The target is a cysteine peptidase family C39 domain-containing protein from Pseudomonadota, possibly a single domain of it.

Target sequence: MSVEDLAAATSKGKPAIVAMKLDRGGHAVVVDGITVRNGKIVVAIRDPALGRQYFTPIDEFKSKFMGQAIITSPKKS

Starting antibody Fv (heavy chain H: and light chain L:, each numbered sequentially; target residues carry no prefix): VH: QVQLVQSGAEVKKPGSSVKVSCKASGGTFRDLSFSWVRQAPGQGLEWMGGILVINGTTNYAQKFQGRVTITADESTSTAYMELSSLRSEDTAVYYCARNNPPGDELFMFYWGRGTLVTVSS VL: DIQMTQSPSTLSASVGDRVTITCRASEGVLLFLAWYQQKPGKAPKLLIYKTDNLRSGVPSRFSGSRSGTEFTLTISSLQPDDFATYYCQQVYKQPHTFGGGTKVEIK

In silico complex, binder last:
């Protein structure tokens, strides 16, 4: 799955569980979407291992994204 | 009420400079980003550069690097674009545009009416 | 720089026609793609931002979509007010380049 496809899938309120390359190997995080902060494109991340929500610059995300994602299904509203 | 008021048309000689103003009303000026886009007669839109007001960060298209300067003045709520070393091919309508915070910070939601700059001998 | 290849450059259509305009990015731009409408002597107006979000006040006959690096503006039933020139713009990577434009004319 490309980052472009990930962006499209998450843009409609469907968080994705993604595999990331971190210092100690693969790691799963939740991507809430791709947005802009202070003029920079960032990925909104929830990391259950860190108990944190944060924003990662898009280029850093691309370098760490392993290409694997599970797109969640939103509730119909 | 959002409004972008640009300075009036200008006629310039080759080799001179022009500085176009864009006064913003509505919203909080510090939160805005401005972009400058030009359109030569009968031609398409050309992005020149922009500024993020809160920290003064500017970015310019490489074509204009060294000739364009974009600034913002918080005390007057005005963005400026200055283009130096003018040539006849710089004859165009120059537009300012701003984003619509919060969110969607990169898109050009509001546009000025444009400023015609004519460069002729 | 990211090139935005817009097609067609000119399109002749009648009121009521379904109109599609395409814009292909030379590399991925995620969803950071906008569509503008411009009438002669006027500033461009934003129609669609972030690929498929209709700006408030824009008629619902306008829609946007993406397939890979190809973006499409669709007018489901062309109205007299829709004869204009349309531009795409990517805002993913500076310079924030525009497509070459599509002039929609009366057939």
């Amino acid at each position: 799955m490309s980052v472009e496809d990930l962006a499209a899938a998450t843009s409609k309120g469907k968080p994705a569980i993604v595999a990331m390359k971190l210092d100690r190997g693969g790691h799963a995080v939740v991507v809430d979407g791709i947005t802009v902060r202070n003029g920079k494109i960032v990925v909104a991340i929830r990391d259950p291992a860190l108990g944190r929500q944060y924003f990662t610059p898009i280029d850093e995300f691309k370098s760490k994204f392993m290409g694997q994602a599970i797109i969640t299904s939103p509730k119909k509203s | 009420q959002v409004q972008l008021v640009q300075s009036g048309a200008e006629v310039k000689k080759p080799g001179s400079s022009v500085k176009v103003s864009c006064k913003a009303s509505g919203g909080t000026f510090r939160d805005l980003s401005f972009s400058w886009v030009r359109q030569a007669p009968g031609q398409g839109l050309e992005w020149m550069g922009g500024i993020l007001v809160i920290n003064g960060t500017t970015n310019y298209a490489q074509k204009f690097q060294g000739r364009v300067t974009i600034t913002a003045d918080e005390s007057t709520s005005t963005a400026y674009m200055e283009l130096s070393s003018l040539r006849s091919e710089d004859t165009a309508v120059y537009y300012c545009a701003r984003n619509n915070p919060p969110g969607d910070e990169l898109f050009m939601f509001y546009w000025g009416r444009g400023t015609l700059v004519t460069v002729s001998s | 720089d990211i090139q935005m290849t817009q097609s067609p450059s000119t399109l002749s259509a009648s009121v009521g026609d379904r109109v599609t305009i395409t814009c292909r990015a030379s590399e991925g731009v995620l969803l950071f793609l906008a569509w503008y409408q411009q009438k002669p002597g006027k500033a461009p107006k934003l129609l669609i931002y972030k690929t498929d979000n209709l700006r408030s006040g824009v008629p619902s006959r306008f829609s946007g979509s993406r397939s890979g690096t190809e973006f499409t503006l669709t007018i489901s039933s062309l109205q007299p007010d829709d004869f204009a020139t349309y531009y795409c713009q990517q805002v993913y990577k500076q310079p924030h380049t525009f497509g070459g434009g599509t002039k929609v004319e009366i057939k």

All structures, and all effects of a change on binding, are computed rather than measured.

Step 1, L:L30F/L:F32T, is predicted to be far worse than the starting design. In CDR-L1, L:L30 lies against V3, E4, A7, I34 and I58, while L:F32 covers the strand residues I34, V36 and I41. The variant has no reliable pose. Losing the ring over this hydrophobic patch is a plausible cause, though added bulk at L:30 may contribute.

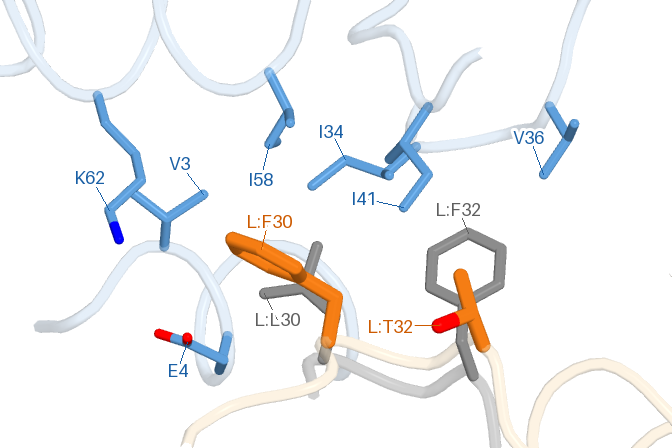
L:L30F/L:F32T near V3, I34, V36 and I41, with old side chains gray, new ones orange and target residues blue. These views use one predicted model apiece and draw its polar contacts as dashes; only those that persist from model to model count as bonds in the text.

In step 2, predicted affinity following L:V91P/L:Y92E decreases relative to the working design, still the starting sequence. In CDR-L3, L:Y92 rests on I41 and hydrogen-bonds to K62. Glutamate keeps the I41 contact but not the bond, despite its complementary charge. Proline gives up the faint contact of L:V91 with I41, and L:L30 loses I34.

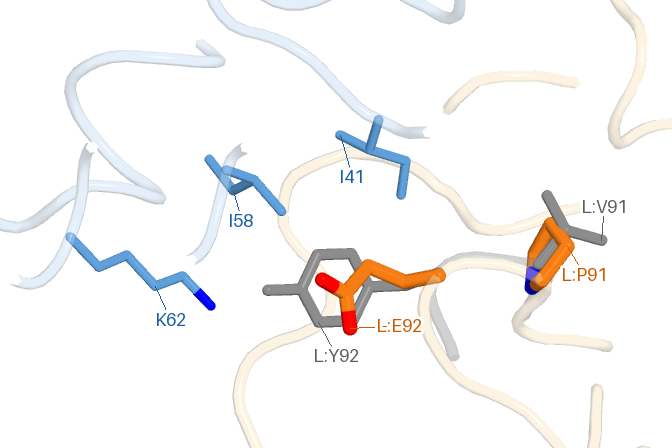
L:V91P/L:Y92E with I41, I58 and K62.

For step 3, the expectation is that L:G28N/L:Y92Q greatly weakens binding. L:G28, in CDR-L1, only grazes E4, so the tyrosine has more contacts to lose. Glutamine can hydrogen-bond but offers no ring to I41. No dependable pose emerges to test this explanation.

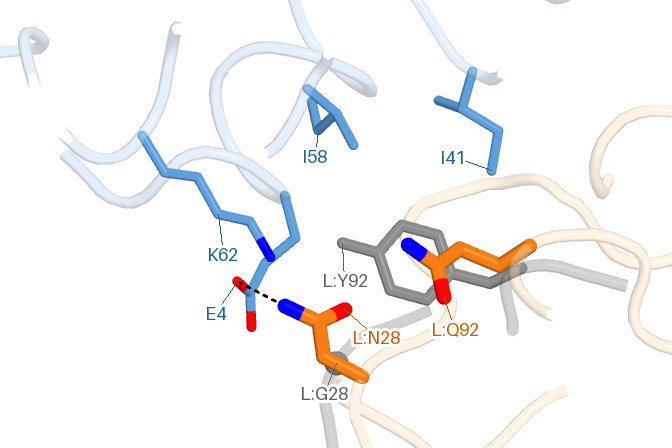
L:G28N/L:Y92Q with E4, I41, I58 and K62.

Step 4, L:V29I/L:Y92I, receives a computed verdict of far worse. L:V29 is marginal to the interface, just reaching E4. Isoleucine at L:92 is hydrophobic but cannot hydrogen-bond to K62 through its side chain. The pose is again uncertain, hinting that hydrophobicity alone is insufficient there.

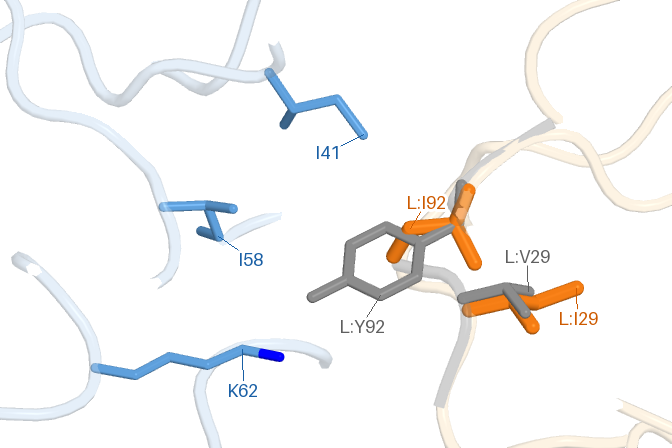
L:V29I/L:Y92I with I41, I58 and K62.

In step 5, modelled affinity after L:L31S/L:Y92P falls sharply. Serine removes the CDR-L1 leucine that sits on A7 and A8 in the target's N-terminal helix, while proline removes the tyrosine and constrains the backbone. Either could explain why the variant cannot be placed with confidence.

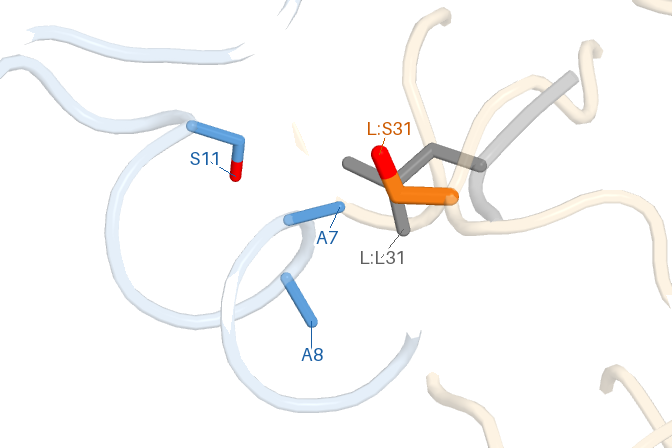
L:L31S with A7, A8 and S11.

Step 6, H:P101R/H:D104E, is expected to strengthen binding. Neither CDR-H3 position contacts the target steadily before or after, so contacts do not explain the gain; an effect on loop shape or charge is possible. Both changes enter the working design.

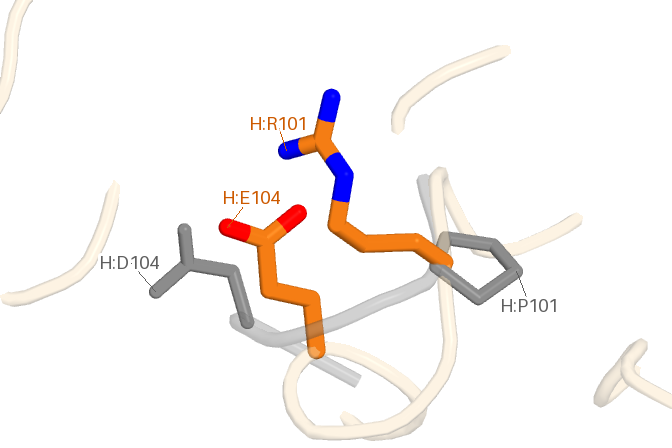
H:P101R/H:D104E, with no target residue close enough to draw.

For step 7, L:T51I/L:V91S, the predicted call is better. L:51, in CDR-L2, stays clear of the target, and serine at L:91 gives up a faint contact with I41. L:L31 trades A8 for S11, while H:E105 and L:K50 lose hydrogen bonds to the backbones of N38 and I34, respectively. These shifts do not readily explain the improvement. Both changes are carried forward.

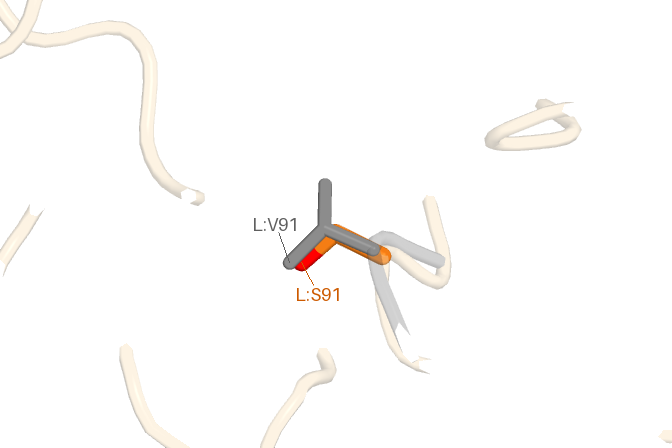
L:V91S, with no target residue near enough to show.

In step 8, with the working design as reference, computed affinity following L:L30K/L:F32R drops steeply. Both changes put positive charges against a largely nonpolar surface, including I34, V36 and I41. No reliable pose results, consistent with the cost of burying charge and of again removing L:F32.

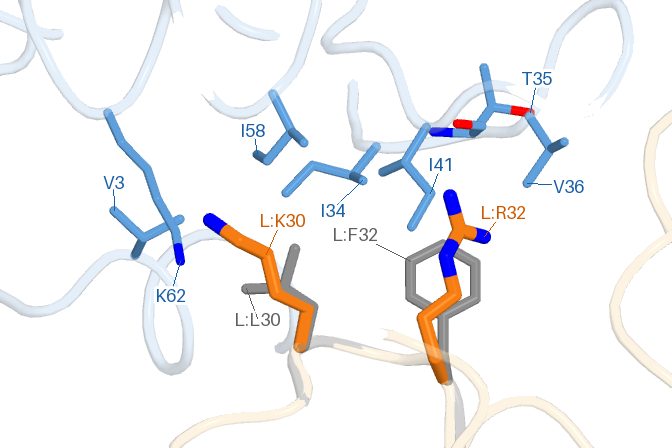
L:L30K/L:F32R laid onto the earlier design's pose, with V3, I34, V36, I41 and I58.

The prediction for step 9 is that H:L106Q/L:Y92H weakens binding greatly. H:L106, in CDR-H3, spans V36 and I41, whereas glutamine keeps only V36. Histidine at L:92 scarcely reaches I41 and loses the K62 bond, and H:E105 no longer lies against G39. Uncovering I41 from both chains probably accounts for much of the loss.

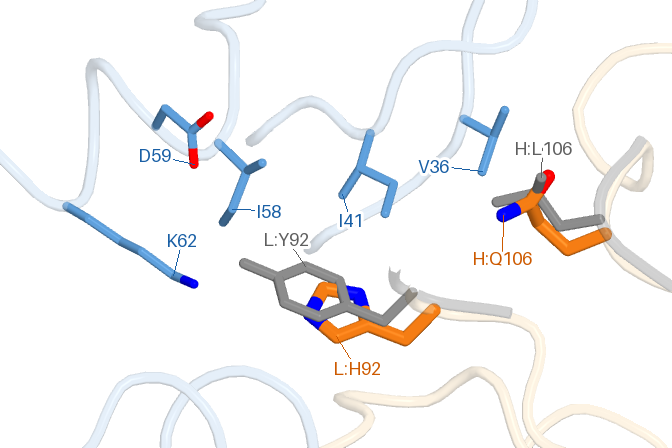
H:L106Q/L:Y92H with V36, I41, I58 and K62.

Step 10, H:N99S/L:L30T, comes out better in the predictions. H:99, in CDR-H3, makes no stable target contact in either form. Threonine at L:30 retains I34 but releases V3, E4, A7 and I58. The leucine's broad reach thus appears dispensable, although neither change can be credited alone. Both join the working design.

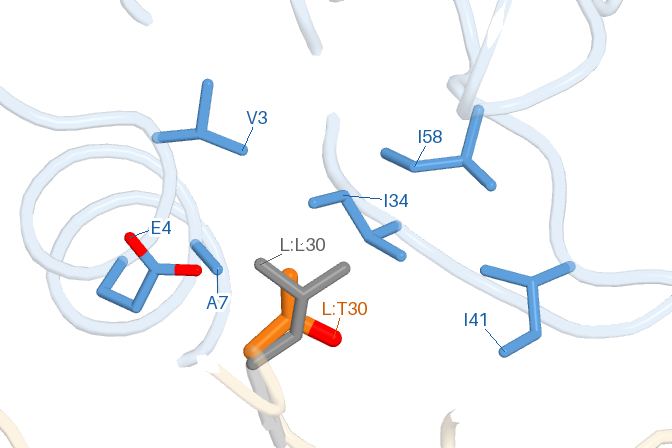
L:L30T with V3, E4, A7, I34 and I58.

In step 11, predicted affinity following H:I54R/H:G103P is essentially maintained. H:54, in CDR-H2, remains off the target. In CDR-H3, H:G103 skims V36, and proline adds only a light touch on T35. The interface changes little, and the working design stands.

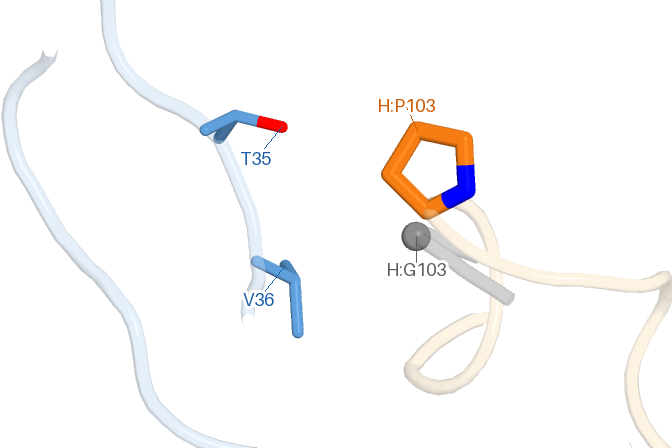
H:G103P with T35 and V36.

In step 12, H:G103D/L:Y92Q is expected to weaken binding substantially. Aspartate brushes T35 instead of V36. L:Y92 now packs against both I41 and I58, but glutamine hardly meets either and loses the K62 bond. L:T30 gains A7, apparently too little to compensate.

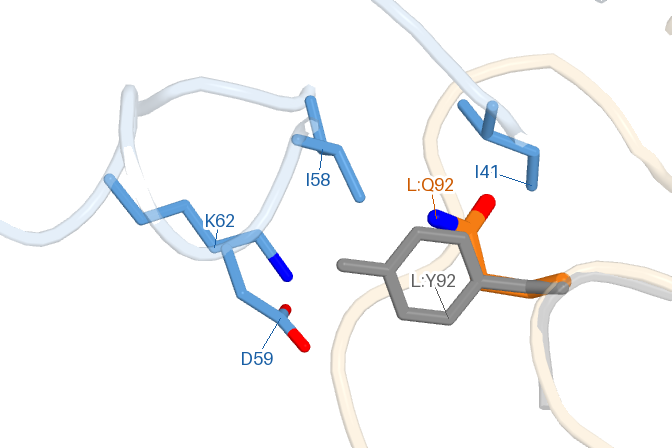
L:Y92Q with I41, I58, D59 and K62.

For step 13, H:G103P/L:H96F, the computed call is no real difference. Proline again sits lightly on T35 and V36, and L:96, in CDR-L3, has no lasting target contact as either residue. Proline thus seems tolerated at H:103, but neither change is kept.

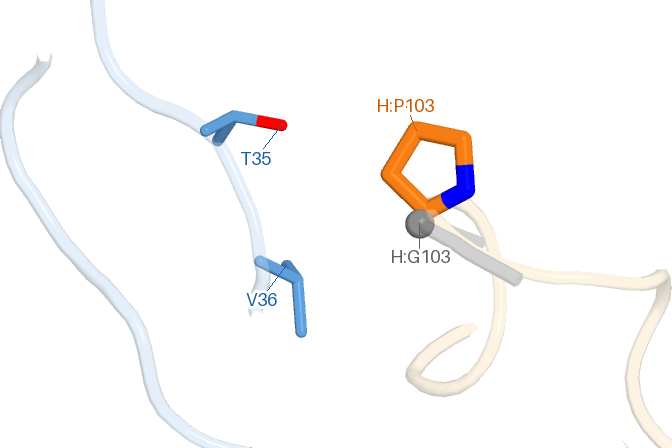
H:G103P with the strand residues T35 and V36.

In step 14, modelled affinity after H:G103Y/H:E105L decreases sharply. H:E105 lies on V36 and hydrogen-bonds to the G39 backbone; leucine does neither. The new tyrosine packs against N38 and forms a backbone-to-backbone bond with G39, but H:L52 loses N38 and H:L106 loses I41. The rearrangement seems to cost more than it supplies.

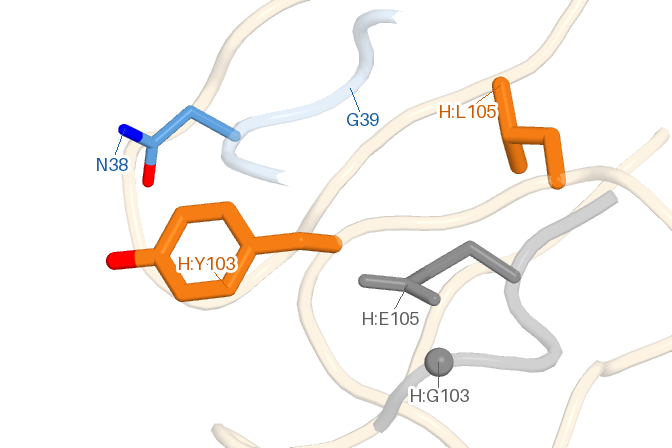
H:G103Y/H:E105L with N38 and G39, the old binder laid onto the new pose.

The expectation for step 15 is that H:G103A/L:G28T weakens binding greatly. Alanine grazes V36 as glycine did, while L:T28 and the backbone of L:V29 gain hydrogen bonds to E4. The contacts do not account for the loss. Replacing a glycine may strain a loop, though H:103 accepts proline, which casts some suspicion on L:28.

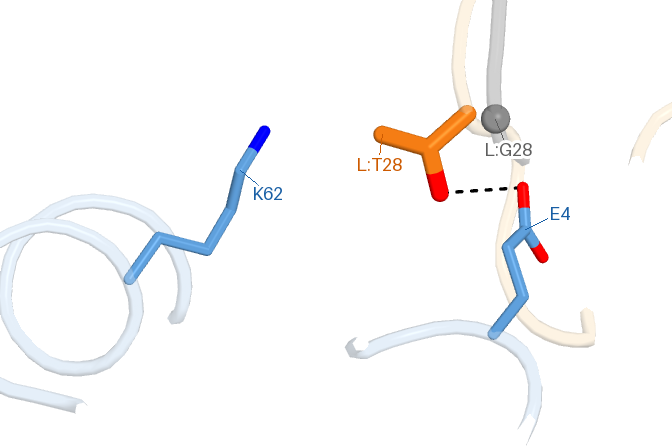
L:G28T with E4 and K62.

Step 16, L:L31F/L:D52E, is predicted to be far worse. Phenylalanine keeps A7 and S11 and extends to I34, which L:T30 loses. In CDR-L2, glutamate preserves the salt bridge of L:D52 with K12. The larger ring may crowd its neighbor, and the longer acid may fit the bridge less well.

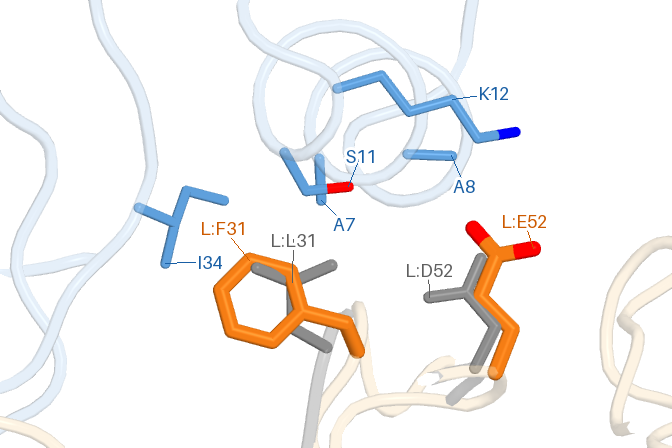
L:L31F/L:D52E with A7, S11, K12 and I34.

In step 17, computed affinity following L:S91R/L:Y92W falls far below that of the working design. Arginine replaces a small residue at the edge of I41, and tryptophan is bulkier than tyrosine and lacks its hydroxyl. With no trustworthy pose, crowding and loss of the K62 bond remain conjectures.

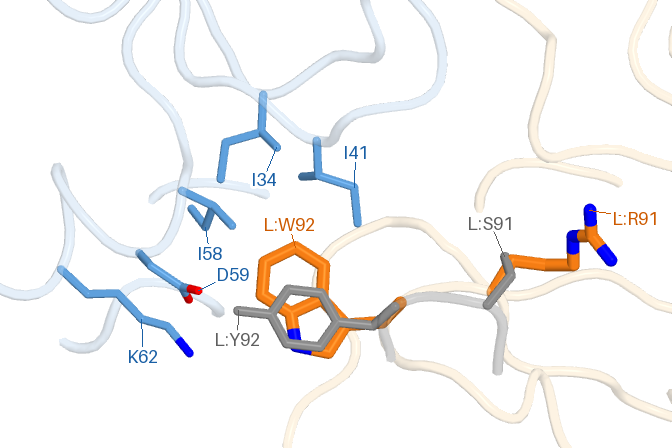
L:S91R/L:Y92W with I34, I41, I58 and K62.

Step 18, H:L52F/L:L31F, is expected to weaken binding. In CDR-H2, phenylalanine meets G39 where leucine met N38; H:N55 gains a hydrogen bond to the N38 backbone, while H:E105 loses its bond to G39. L:F31 again takes over I34 from L:T30, a recurrence that suggests the ring is a poor fit.

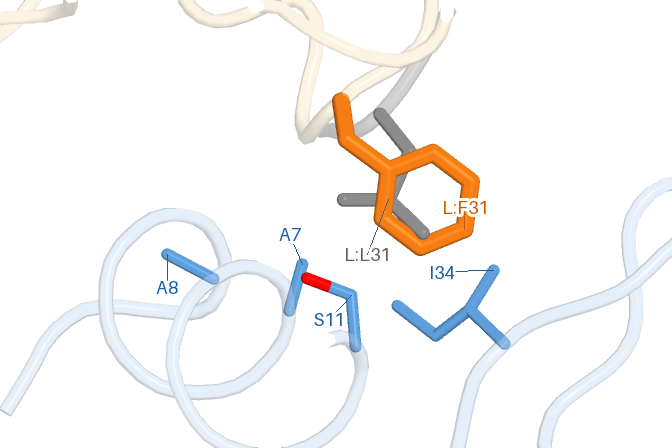
L:L31F with A7, A8, S11 and I34.

The best design is that of step 10, carrying H:N99S/H:P101R/H:D104E/L:L30T/L:T51I/L:V91S. It is predicted to bind far better than the start, and its modelled interface is confident.

Final sequence: VH: QVQLVQSGAEVKKPGSSVKVSCKASGGTFRDLSFSWVRQAPGQGLEWMGGILVINGTTNYAQKFQGRVTITADESTSTAYMELSSLRSEDTAVYYCARSNRPGEELFMFYWGRGTLVTVSS VL: DIQMTQSPSTLSASVGDRVTITCRASEGVTLFLAWYQQKPGKAPKLLIYKIDNLRSGVPSRFSGSRSGTEFTLTISSLQPDDFATYYCQQSYKQPHTFGGGTKVEIK

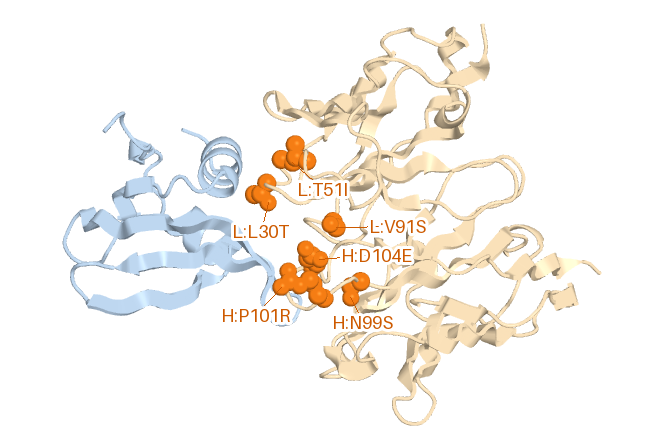
The final complex, with the target pale blue, the binder pale orange and side chains that differ from the start as orange spheres.

The predictions favor hydrophobic cover of the target's I34, V36 and I41, supplied by an aromatic ring at L:32 and leucine at H:106. They favor tyrosine at L:92, which packs against I41 and I58 while hydrogen-bonding to K62; every variant replacing it fares worse, though always alongside a second change. At the N38–G39 loop, they favor H:E105 bonding to the backbone and H:L52 resting on N38. Along the N-terminal helix, L:L31 covers A7 and S11, while L:D52 and the framework residue L:R66, the latter never varied, pair with K12 and D5. A small threonine suffices at L:30.

The predicted gains come from pairs of changes at or beyond the interface's edge that leave these anchors in place, and not from more extensive contact. The predictions argue against polar or charged replacements over the hydrophobic patch, against extra bulk at L:31 and, more tentatively, against replacing the glycine at L:28.